Researcher: The site on PilT, a bacterial twitching motility protein, features a helix aspartate ringed by nanobody side chains. These are the sequences.

Target: MILADSSIWIDFFKDTNNEKVDALVEYLSRERVISADLVVTEVLQGFRKDSDFLTAVDIFNSIPCHSVLGKEIALKSAENFRSLRKKGITIRKTADMILPTYCIENNIPLLQNDRDFEMIASELDLILL

Starting nanobody: QVQLVETGGGLVQTGGSLRLSCKASGRNFRIIFMGWFRQAPGKERDFVAKIYGADDITTYADSVKGRFTISRDNASNMVYLLMNNLKPEDTAVYYCAALVITFSSSGRYSIADYWGQGTQVTVSS

Modeller: That is the target's D58, met by the binder's I32, F33, K50, Y52 and L99. Numbering runs sequentially along each chain, not by an antibody scheme. All structures and outcomes here are computed, and none is measured.

Researcher: The first step edits the binder with A54->Q and G107->R. What happens?

Modeller: Predicted affinity is lower. In CDR2, Q54 touches the target's S62, I63 and P64 just as alanine does, so its extra bulk adds no partner. In CDR3, glycine grazes the target's D22 and V25, while R107 settles against nothing.

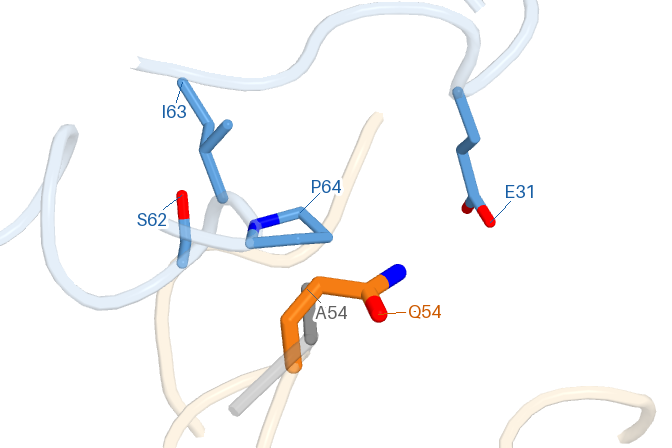
A54->Q by target E31, S62, I63 and P64, with the old side chain gray, the new orange and target residues blue. Each close-up shows one of several predicted models, with close polar atoms joined by dashes; the description keeps to bonds found in a majority of the models.

Researcher: What about Y52->K with D55->Y?

Modeller: This scores far below the running best, and the model cannot place the binder reliably. Y52 normally hydrogen-bonds to the target's D58 and lies against N61, while D55 only skims the loop beyond. Losing the ring may matter, but either edit could be responsible.

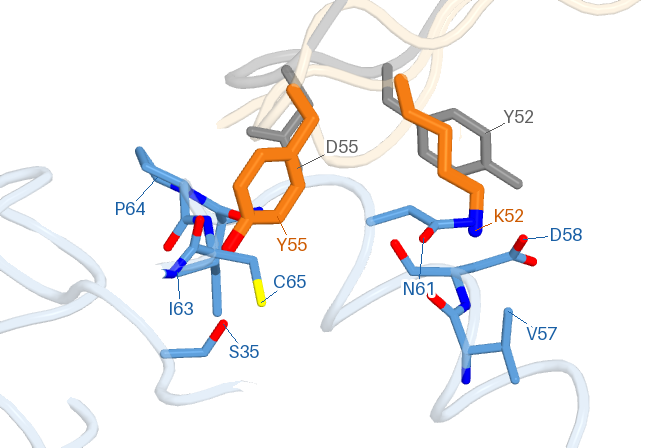
Y52->K and D55->Y laid onto the earlier pose, near target D58, N61 and P64.

Researcher: And G53->S with G107->R?

Modeller: The pair is expected to help, and both carry forward into the new running best. Glycine hardly reaches the target's S62, but S53 hydrogen-bonds to its backbone. R107 now rests against the target's D22, though binder K50 loses its salt bridge to D58. Since G107->R also appears in the first step, the serine is a plausible but unproven source of the gain.

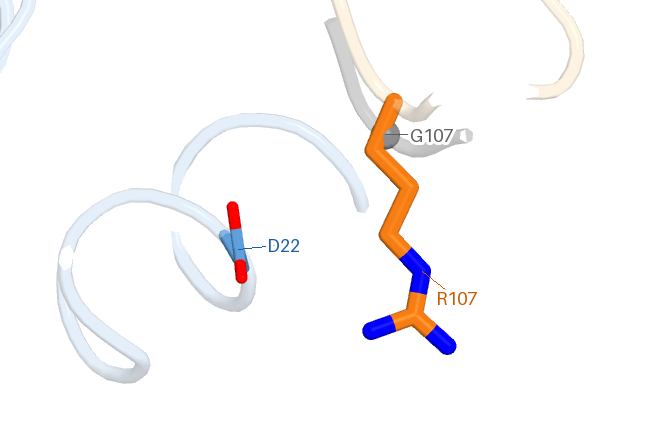
G107->R beside target D22.

Researcher: How do L99->Y and F103->V fare in CDR3?

Modeller: They score below the running best. Y99 leans on the target's D58 as leucine does. F103 spans the target's V25, L28 and S29, whereas valine reaches only V25, suggesting that this helix face suits a large hydrophobic group.

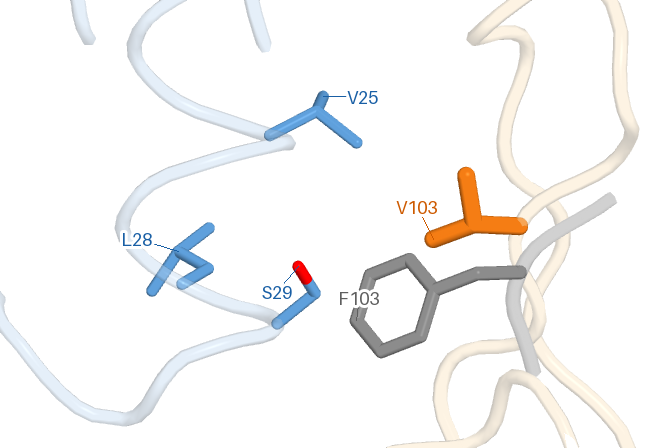
F103->V by target V25, L28 and S29.

Researcher: Next comes Y52->R with R107->Y.

Modeller: Predicted affinity is much lower. Neither new side chain holds a contact, so the grip on the target's D58, N61 and D22 from these positions goes. The binder shifts and loses the S53 hydrogen bond too. A positive charge at 52 seems a poor substitute for the ring, even near an aspartate.

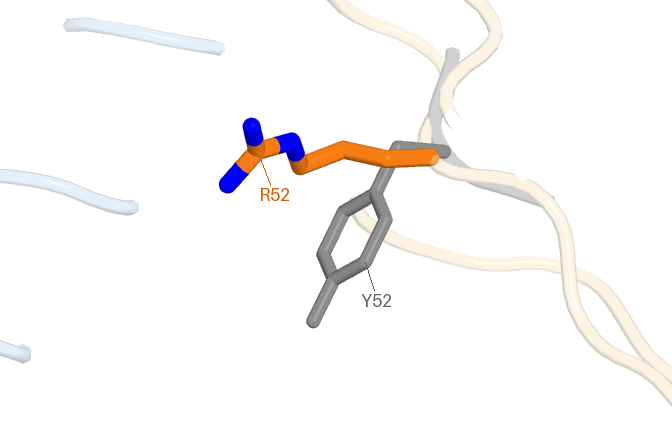
Y52->R, with the old binder laid onto the new pose and no target residue close enough to draw.

Researcher: What do R30->F and L99->R do?

Modeller: The prediction is essentially unchanged, so the running best stays. In CDR1, R30 gives up a salt bridge to the target's E31, and the ring lies against E31 and S62 instead. R99 turns a simple contact with D58 into a salt bridge. The loss and gain may cancel.

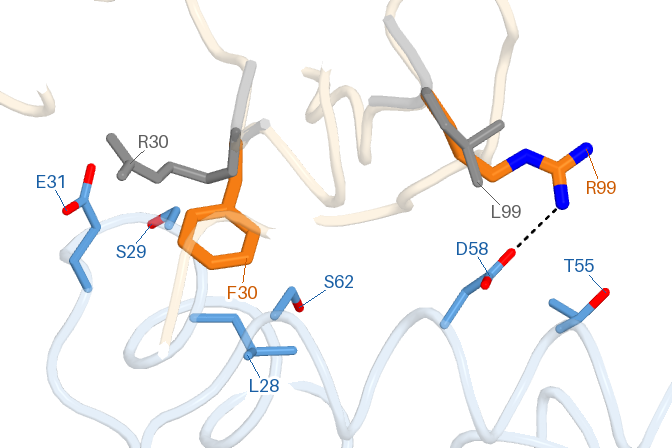
R30->F and L99->R among target S29, E31, D58 and S62.

Researcher: Take F33->Y with Y109->L.

Modeller: These are expected to hurt badly. F33 sits against the target's D58, which Y33 scarcely reaches. L109 still touches the target's F12 but has no hydroxyl to bond with its backbone. Either loss could contribute.

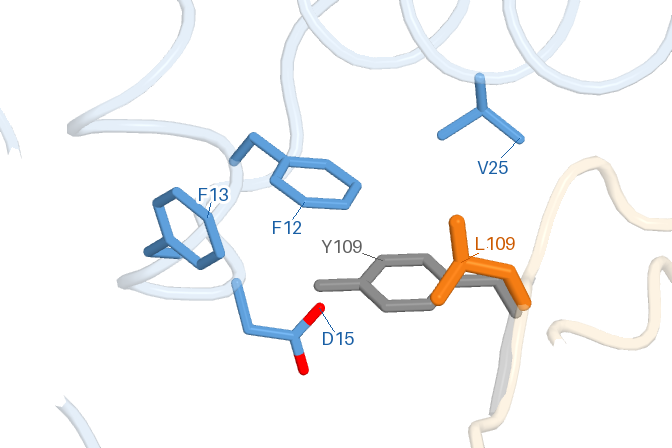
Y109->L by target F12, F13, D15 and V25.

Researcher: And Y52->F with I57->Y?

Modeller: That scores below the running best. F52 keeps the ring against the target's D58 and N61 but loses the hydrogen bond, hinting that the hydroxyl counts. Y57 meets N61 as isoleucine does. Binder D55 also loses the bond it makes to the target's C65 backbone in the running best.

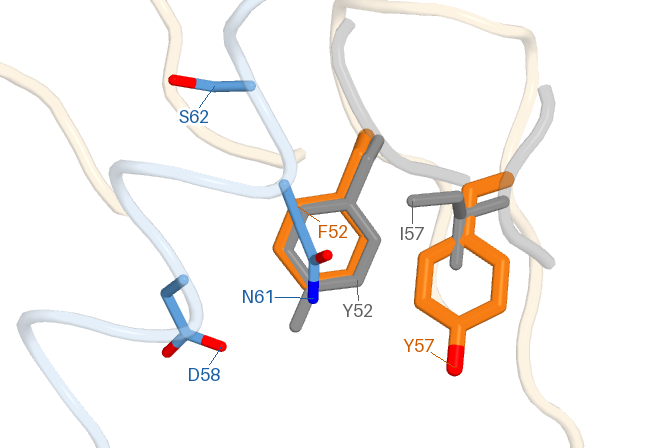
Y52->F and I57->Y by target D58, N61 and S62.

Researcher: What follows from F33->D with L99->I?

Modeller: The variant scores far below the running best, with no trustworthy placement. Both original side chains touch the target's D58. Putting another carboxylate there probably causes repulsion, though the branched isoleucine may also fit poorly.

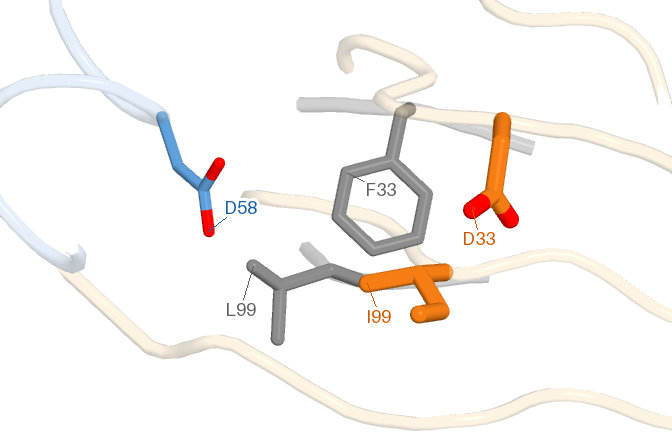
L99->I and F33->D around target D58.

Researcher: Then F33->K with I57->Y?

Modeller: Predicted affinity is far lower. K33 keeps contact with the target's D58 and adds a salt bridge, but Y57 leaves N61 and the binder's D55 loses its bond to C65. A new charge pair evidently need not outweigh losing a ring and contacts nearby.

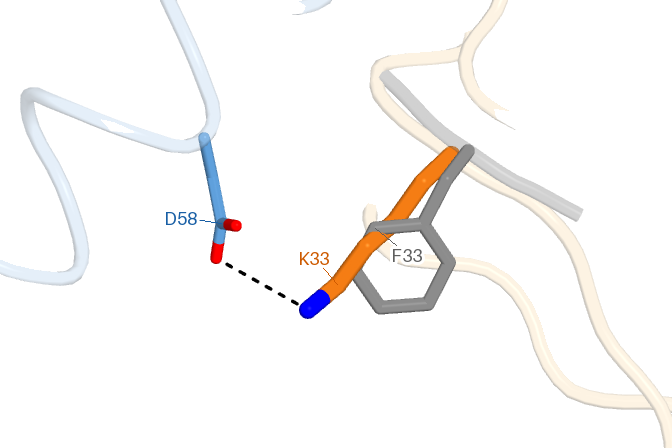
F33->K beside target D58.

Researcher: How about I32->N with A54->T?

Modeller: Together they are expected to hurt a great deal. I32 covers the target's D58, I59 and S62, while polar asparagine retains only S62. T54 bonds to the backbone of the target's N61 and S62, but the binder shifts, losing the S53 bond and Y52's packing against D58. The new bonds appear to come at the cost of the overall fit.

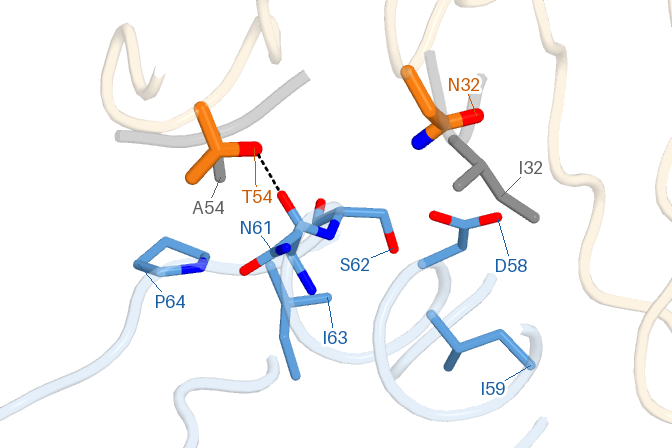
A54->T and I32->N by target D58, I59, N61, S62, I63 and P64.

Researcher: What about L99->R with R107->K?

Modeller: This scores above the running best and replaces it, carrying both edits forward. R99 forms a salt bridge with the target's D58, which leucine only touches. K107 has no lasting contact, giving up arginine's with D22. The bridge is the likelier explanation, and this time R30 remains, but the lysine's share is unresolved.

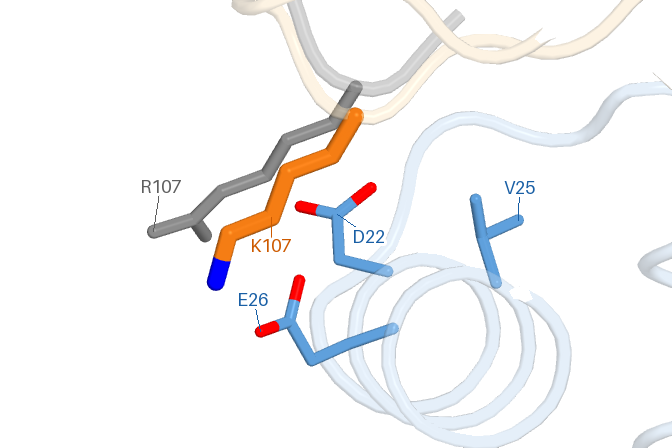
R107->K near target D22, V25 and E26.

Researcher: And D55->Y with I57->S?

Modeller: Predicted affinity is lower. Y55 preserves the bond to the target's C65 backbone and lies against P64 and C65. However, short S57 no longer reaches N61, and the binder's A54 leaves P64, which may outweigh the added ring.

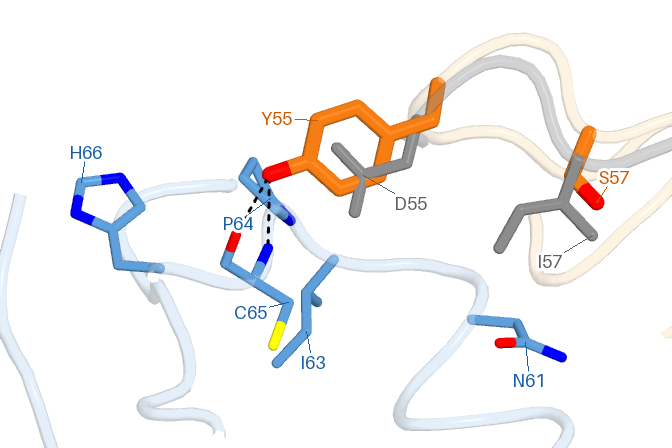
D55->Y and I57->S by target N61, I63, P64, C65 and H66.

Researcher: How does R30->F do alongside A54->G?

Modeller: The pair is expected to hurt. In this running best, R30 hydrogen-bonds to the target's L28 backbone and to S62. Phenylalanine touches E31, S62 and I63 but cannot make those bonds. G54 gains backbone bonds to the target's N61 and S62, yet lacks the methyl that fits against S62, I63 and P64.

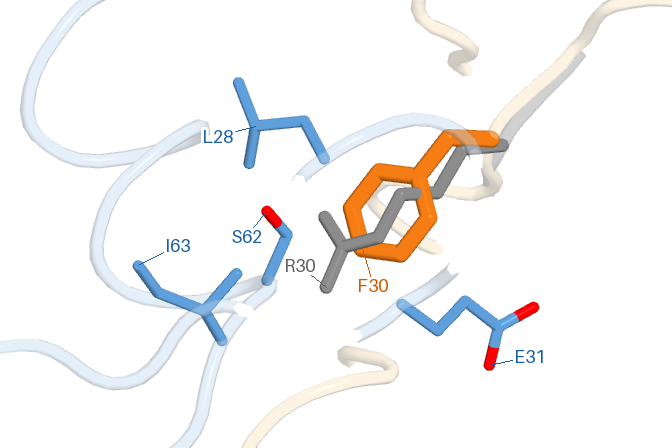
R30->F by target L28, E31, S62 and I63.

Researcher: And D55->Q with Y109->L?

Modeller: They score far below the running best. Q55 trades the target's C65 backbone for those of F60 and I63. L109 touches the target's F12 and V25 but again lacks the bond to F12, and binder R108 loses a salt bridge with D22. Both variants containing Y109->L fare badly, which implicates the tyrosine without isolating it.

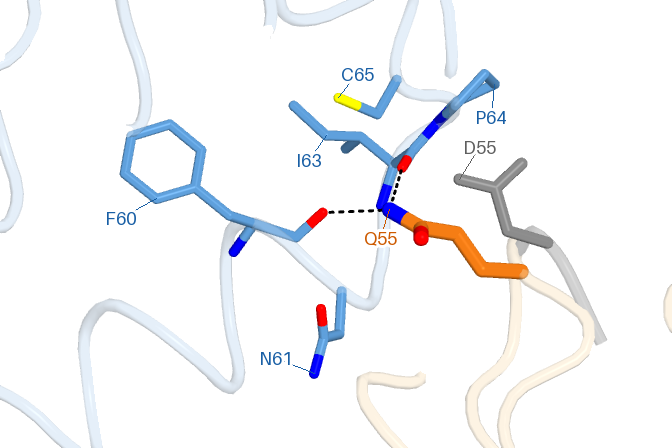
D55->Q by target F60, N61, I63, P64 and C65.

Researcher: Which design comes out best overall, and what does this target want?

Modeller: The one carrying G53->S, L99->R and G107->K, which scores far above the start and has a confidently modelled interface.

Final nanobody: QVQLVETGGGLVQTGGSLRLSCKASGRNFRIIFMGWFRQAPGKERDFVAKIYSADDITTYADSVKGRFTISRDNASNMVYLLMNNLKPEDTAVYYCAARVITFSSSKRYSIADYWGQGTQVTVSS

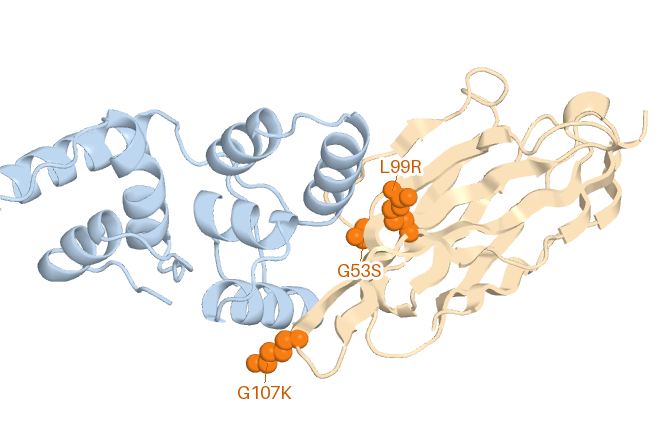
The final complex, with the target pale blue, the binder pale orange and side chains changed from the start as orange spheres.

Modeller: The predictions favor surrounding the target's D58 with hydrophobic I32 and F33, the ring and hydroxyl of Y52, and a positive charge at binder position 99. Along the target's stretch from N61 to C65, they favor small S53 and A54, aliphatic I57, and backbone hydrogen bonds from R30, S53 and D55. In CDR3, they favor a large hydrophobe at 103 against the target's V25 and L28, and tyrosine at 109 bonding to F12. Designs fare worse with charges replacing the rings at 33 or 52, a polar residue at 32, or smaller side chains at 103 or 109. Because the edits come in pairs, each of these preferences remains an inference.